Interviewer: The target is the phage tail fiber assembly protein from Enterobacterales: MSYFYSKATGGFYLESMKNEYEEWPADVVLVSDSDYEQLFSGQDKGEIITADANGYPILSDQPEPTHDELIAEAEAKRSELMLEATQTIATLQDALDLEMATDDEKSQLVEWKKYRVLVSRIDTADAPGISWPEYPG

The starting nanobody, numbered sequentially along its chain, is: EVQLVESGGGLVQPGGSLTLSCAASGFIFGVALMAWYRQAPGKKRELVAGIYLGGSTDYMDSVKGRFTISRDNAKNSVYLQMNSLRAEDTAVYYCAARLLERPAYIYWGQGTLVTVSS

Co-folded model of the target and the binder:
């Protein structure tokens, strides 16, 4: 197989498929079958494929997430926990309102309400050093 | 549009066998690296088996000798033969594709549930 890599596109190309691509990059370099397999195997293990100074593909360490990316992840987690807590509280509250709640359910309602208050107060700008409240279930 | 449709999941007893299938469309199958991933409850999604364009295969350690990945380029399909199934193999199994020209991007199927239970 004749595998080629383009630094400009970050992609691999087969010479046998050259007429199938919209455009054949001008900067391609030939990649051995062994290196092609090692590069893709490395991605499965958490590495990323980058180009060296000559435009040849190599494995590199995964970059550290940016602060904005860490904040976005924390915001998604807070939203998920708030949704779960709100749904759980709604069911427990219904049971209490209908005089169907067990003693355990009354206790759980208090713990879930405490949990939801603590989650709502998380400042996601503190990522990644957030101390998440302990799950009540 | 890329589509990956898994089938073949189900309930099976320990020691049993299943074959998963993935029908692919919306891309040139012959230039795709195909794989199976799985995600058990509360766990991260993990690579189970992969198959390269040259026919080389790669397996996670815990499934070597029990699972076999294969592809049929004429049918645009990839398969996972799962033998000697264990409770720890219980997971949603996902077909995955990576195109050579977009190596960092993974296309995912919808998933098929495999439950191994005595």
């Amino acid at each position: 197989m004749s595998y080629f890599y383009s630094k400009a596109t970050g992609g691999f190309y087969l010479e046998s498929m050259k007429n199938e691509y919209e455009e054949w990059p001008a900067d391609v370099v030939l990649v051995s079958d062994s290196d092609y397999e090692q590069l893709f195997s490395g991605q499965d293990k958490g590495e990323i494929i980058t180009a060296d100074a000559n435009g040849y593909p190599i494995l590199s360490d995964q970059p550290e997430p940016t602060h904005d990316e860490l904040i976005a992840e924390a915001e998604a987690k807070r939203s998920e926990l708030m949704l779960e807590a709100t749904q759980t509280i709604a069911t427990l509250q219904d049971a209490l309102d209908l005089e169907m709640a067990t003693d355990d359910e009354k206790s759980q309602l208090v713990e879930w309400k405490k949990y939801r208050v603590l989650v709502s107060r998380i400042d996601t700008a503190d990522a990644p050093g957030i101390s998440w409240p302990e799950y009540p279930g | 549009e890329v589509q990956l449709v898994e089938s073949g999941g189900g309930l099976v007893q320990p020691g049993g066998s299943l074959t998963l299938s993935c029908a692919a469309s919306g891309f040139i199958f012959g230039v795709a690296l195909m794989a199976w991933y799985r995600q058990a409850p509360g766990k991260k999604r993990e690579l189970v088996a992969g198959i390269y364009l040259g026919g080389s295969t790669d397996y996670m350690d815990s499934v070597k000798g029990r699972f076999t990945i294969s592809r049929d380029n004429a049918k645009n399909s990839v398969y996972l033969q799962m033998n000697s199934l264990r409770a720890e193999d219980t997971a949603v199994y996902y077909c995955a594709a990576r195109l050579l020209e977009r190596p960092a991007y993974i296309y995912w199927g919808q998933g098929t549930l495999v439950t191994v239970s005595s």

Designer: Every structure here is computed, so each effect on binding is a prediction, not a measurement.

Interviewer: What does L33T do in the binder's CDR1?

Designer: Leu33 rests against the target's Tyr36 and Phe40. With threonine, predicted affinity increases, making this design the current lead. Thr33 keeps only the Phe40 contact, and binder Ile28 leaves target Met17. However, binder Tyr52 now meets Ser41 and hydrogen-bonds to Asp44 on the target helix, while binder Asp58 bonds to Ser41. The smaller side chain may let that helix settle differently.

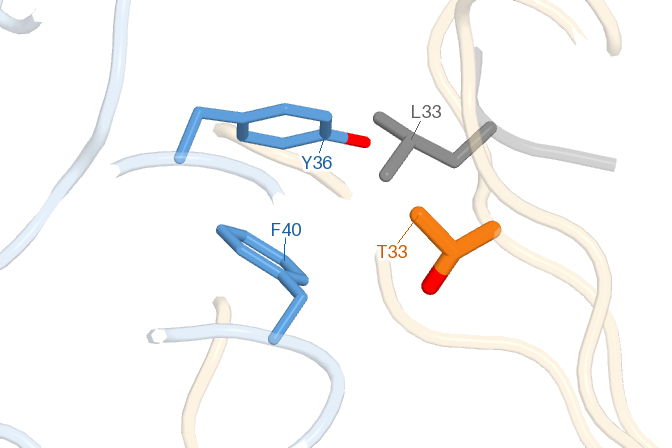
L33T is shown near target Tyr36 and Phe40, with the old side chain gray, the new one orange and target residues blue. Here and below, any dashes link polar atoms that lie close in one sampled model; the text counts only contacts that most of the models share.

Interviewer: How about L53H in CDR2 with P103S in CDR3?

Designer: Leu53 touches target Tyr3 and Tyr36, and Pro103 touches target Gly10, Phe12 and Phe40. Their backbones hydrogen-bond to target Tyr36 and Gln43, respectively. The model rates this design far less likely to bind and gives it no reliable pose. Polar replacements may suit these aromatic patches poorly, but neither swap can be blamed individually.

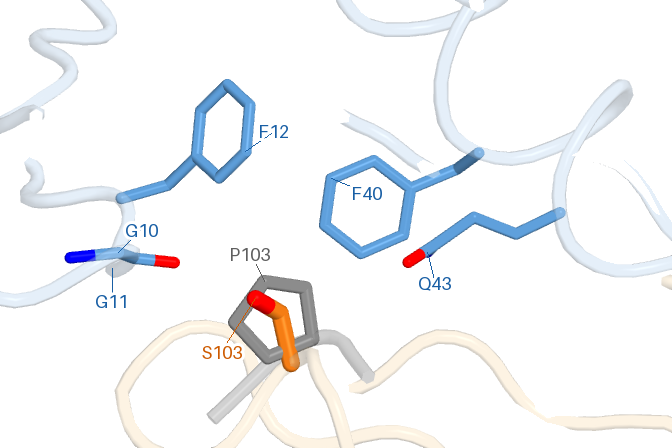
P103S is overlaid on the earlier pose beside target Phe12, Phe40 and Gln43.

Interviewer: And Y52F in CDR2 with R98K in CDR3?

Designer: Tyr52 lies against target Phe40 and Ser41 and bonds to Asp44. Arg98 forms a salt bridge with that aspartate, touches target Gln43 and hydrogen-bonds to its backbone. Predicted affinity decreases sharply, with no dependable structure. Both swaps alter partners of Asp44, a possible cause, though this design cannot separate them.

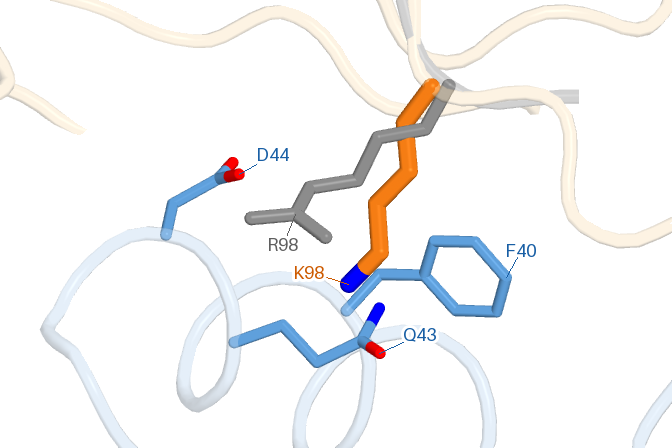
R98K is overlaid on the earlier pose near target Phe40, Gln43 and Asp44.

Interviewer: What happens with P103Q alone?

Designer: Pro103 sits where the target's strand residues Gly10 and Phe12 meet its helix at Phe40. Glutamine makes binding much less likely, by the model. No convincing pose emerges, but a long polar chain plausibly fits between those rings less well than compact proline.

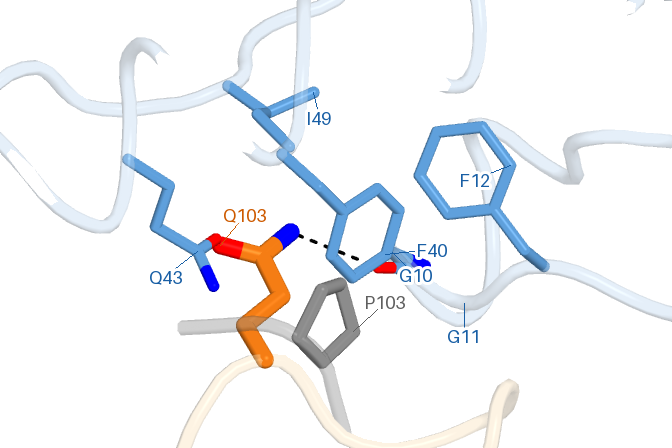
P103Q appears with target Gly10, Phe12, Phe40, Gln43 and Ile49.

Interviewer: And glycine there, P103G?

Designer: This removes the proline ring from the same site. Predicted affinity again decreases greatly, and the binder's placement is uncertain. Both replacements give up proline's shape and backbone rigidity, so I suspect it fills this spot while bracing CDR3.

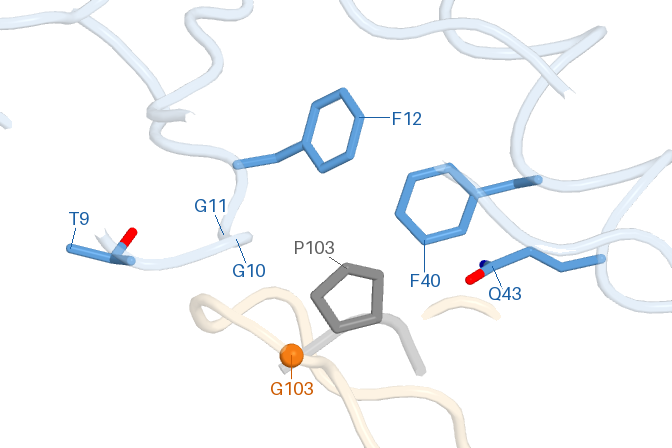
P103G is laid onto the earlier pose by target Gly10, Phe12, Phe40 and Gln43.

Interviewer: What about Y52F by itself?

Designer: It removes the hydroxyl bonded to target Asp44 from the ring that touches target Phe40 and Ser41. Predicted affinity increases, and Y52F joins L33T in the current lead. Phe52 now lies against target Tyr36 and Glu37, while binder Thr33 trades its Phe40 contact for a hydrogen bond to Tyr36. Binder Asp58 loses a salt bridge to target Lys45, and binder Arg98 its bond to target Gln43.

The ring may find a better seat without its hydroxyl. This also points to R98K as the problem in the earlier pair, perhaps because lysine lacks arginine's reach and broad hydrogen-bonding tip.

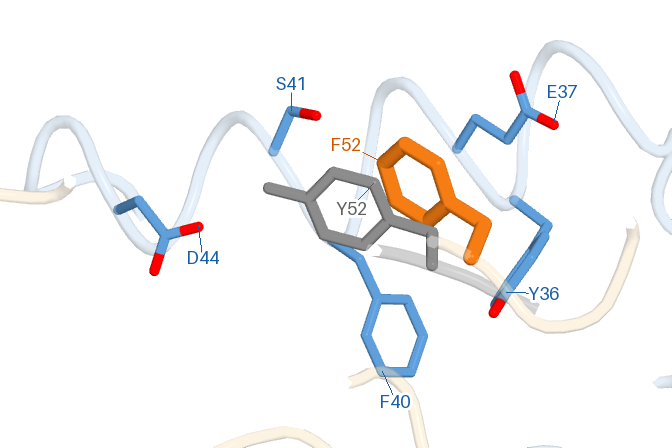
Y52F is shown with target Tyr36, Glu37, Phe40, Ser41 and Asp44.

Interviewer: Next door, how does L53P fare?

Designer: In the current lead, Leu53 contacts target Met1 and Tyr3, and its backbone bonds to target Tyr36. By the model, the proline design is far less likely to bind. There is no trustworthy pose, but proline lacks an amide hydrogen and restricts the backbone, which could disrupt that bond.

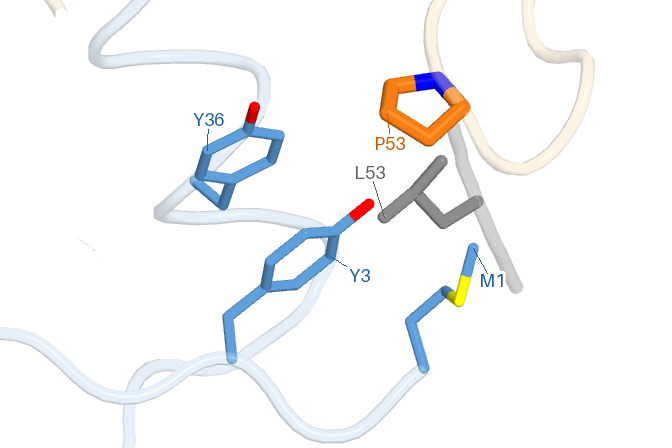
L53P appears beside target Met1, Tyr3 and Tyr36.

Interviewer: What does F52I do?

Designer: It replaces the ring resting on target Tyr36 and Glu37. The result is a large decrease in predicted affinity, without a settled pose. Being hydrophobic is apparently insufficient here, since branched isoleucine offers the helix no flat face.

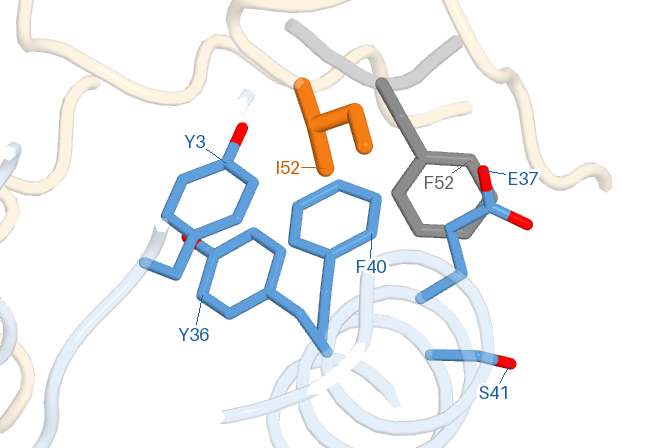
F52I is drawn with target Tyr36, Glu37, Phe40 and Ser41.

Interviewer: And L99I with E101R, both in CDR3?

Designer: Leu99 only grazes target Phe40, while Glu101 leans on target Tyr13. Binding becomes much less likely in the model, which cannot place this design reliably. Either the charge reversal or the branching near the backbone might disturb the loop, and the contacts do not say which.

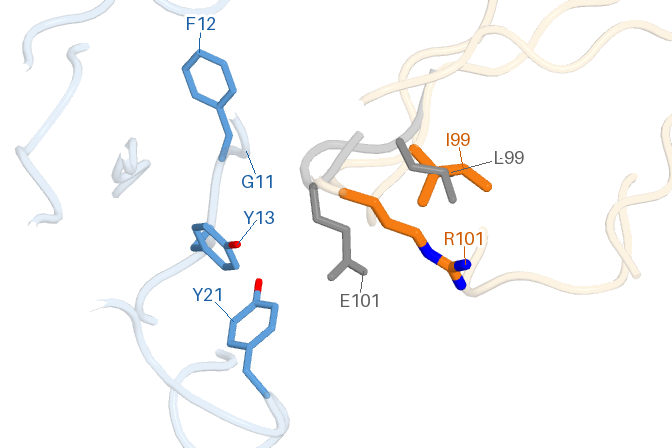
E101R and L99I are overlaid on the earlier pose near target Phe12, Tyr13 and Tyr21.

Interviewer: How about S56Y in CDR2?

Designer: Ser56 hydrogen-bonds to target Glu37. Predicted affinity decreases steeply with tyrosine, leaving its contacts uncertain. Tyrosine also has a hydroxyl, but probably holds it too far out to make the same bond.

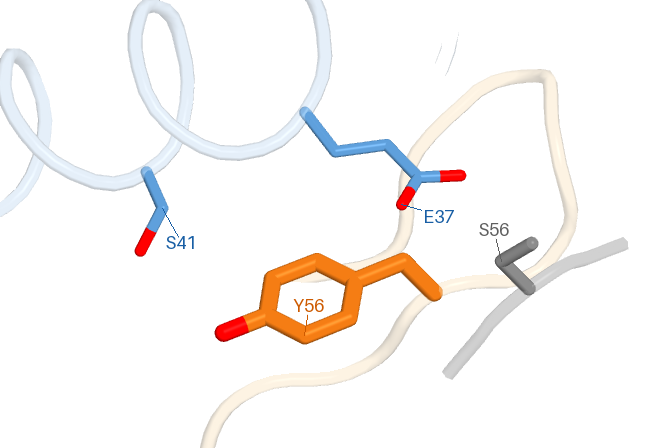
S56Y is shown beside target Glu37 and Ser41.

Interviewer: What about a larger ring with F52W?

Designer: Phe52 has its ring on target Tyr36 and Glu37. Tryptophan leaves the design far less likely to bind, by the model, with no clear pose. Taken with tyrosine and isoleucine, this suggests a site sized for a single aromatic ring.

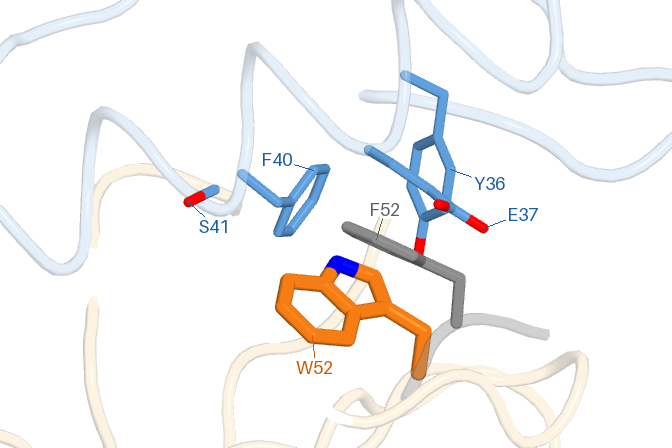
F52W appears with target Tyr36, Glu37, Phe40 and Ser41.

Interviewer: And L100I in CDR3?

Designer: Leu100 nestles among target Tyr3, Phe12, Leu14, Tyr36 and Phe40, with a backbone-to-backbone hydrogen bond to Phe12. Predicted affinity decreases greatly. Ile100 keeps that bond and picks up target Tyr13, but loses Tyr3 and Phe40. Although the two side chains are isomers, moving the branch toward the backbone seems to leave part of the pocket unfilled.

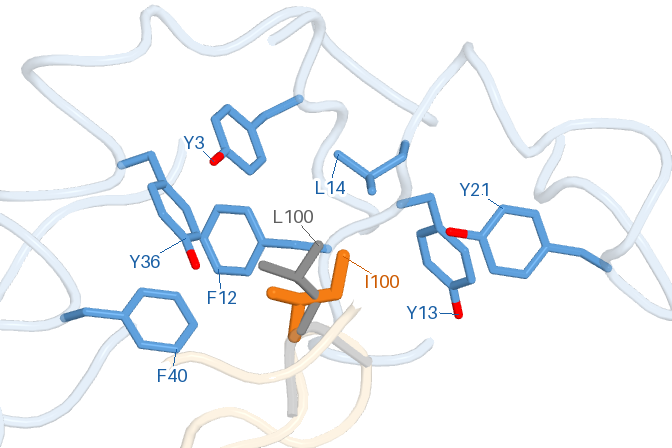
L100I is drawn among target Tyr3, Phe12, Tyr13, Leu14, Tyr36 and Phe40.

Interviewer: What comes of combining L53Y and S56R in CDR2?

Designer: Leu53 touches target Met1 and Tyr3 and bonds through its backbone to target Tyr36, while Ser56 bonds to target Glu37. The model finds this pair much less likely to bind and offers no credible arrangement. Arginine could in principle pair with glutamate, but either larger residue might crowd the interface.

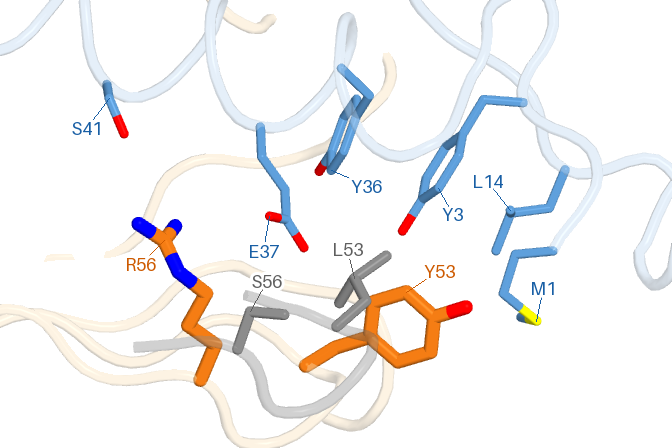
L53Y and S56R appear with target Met1, Tyr3, Tyr36 and Glu37.

Interviewer: How about I28Y in CDR1 with D58N in CDR2?

Designer: Ile28 touches target Met17 in the current lead, and Asp58 just brushes target Ser41. Predicted affinity increases, so both swaps are carried forward. Tyr28 stays on Met17, and Asn58 hydrogen-bonds to Ser41. Aromatic rings often pair well with methionine, and a neutral amide may suit this acidic helix, but either swap could account for the gain.

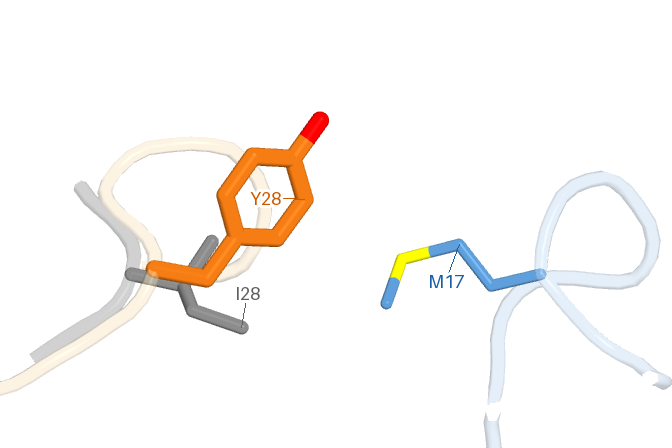
I28Y is shown next to target Met17.

Interviewer: What does L100Y do?

Designer: It replaces the leucine enclosed by target Tyr3, Phe12, Leu14, Tyr36 and Phe40. Predicted affinity decreases sharply, and no reliable pose remains. Tyrosine is probably too bulky. Together with the isoleucine result, this suggests a pocket selective for both size and shape.

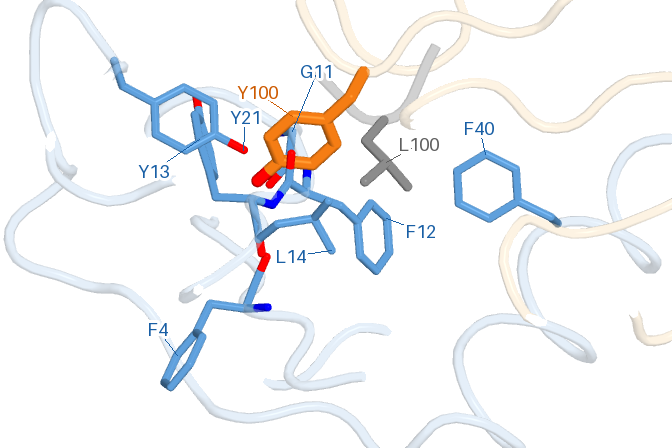
L100Y is laid onto the earlier pose near target Phe12, Tyr13, Leu14 and Phe40.

Interviewer: Which design ranks highest overall?

Designer: The one carrying I28Y, L33T, Y52F and D58N. By the model, it is far more likely to bind than the starting design, and its interface is predicted with moderate confidence. Its sequence is: EVQLVESGGGLVQPGGSLTLSCAASGFYFGVATMAWYRQAPGKKRELVAGIFLGGSTNYMDSVKGRFTISRDNAKNSVYLQMNSLRAEDTAVYYCAARLLERPAYIYWGQGTLVTVSS

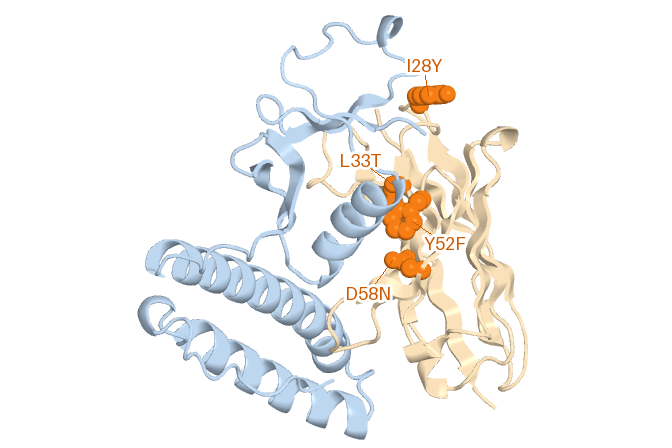
The whole complex shows the target in pale blue and the binder in pale orange, with side chains that differ from the start as orange spheres.

Interviewer: So what does this target want from a binder?

Designer: The predictions favor a closely fitted CDR3. Binder Leu100 fills the aromatic pocket, Pro103 lies on target Phe12 and Phe40, Arg98 pairs with target Asp44, and Glu101 rests on target Tyr13 and Tyr21.

Along the target helix, they favor a single nonpolar ring at binder position 52 and leucine at 53. Around these belong modest polar side chains, with binder Thr33, Ser56 and Asn58 bonding to target Tyr36, Glu37 and Ser41, respectively. The binder's framework Tyr37 and Leu47 also meet target Asp44, and its Tyr28 and Val31 cover target Met17.

In the binder, the predictions argue against replacing Pro103, reshaping Leu100, or using isoleucine or tryptophan at 52, proline at 53, a bulky residue at 56 and, probably, lysine at 98.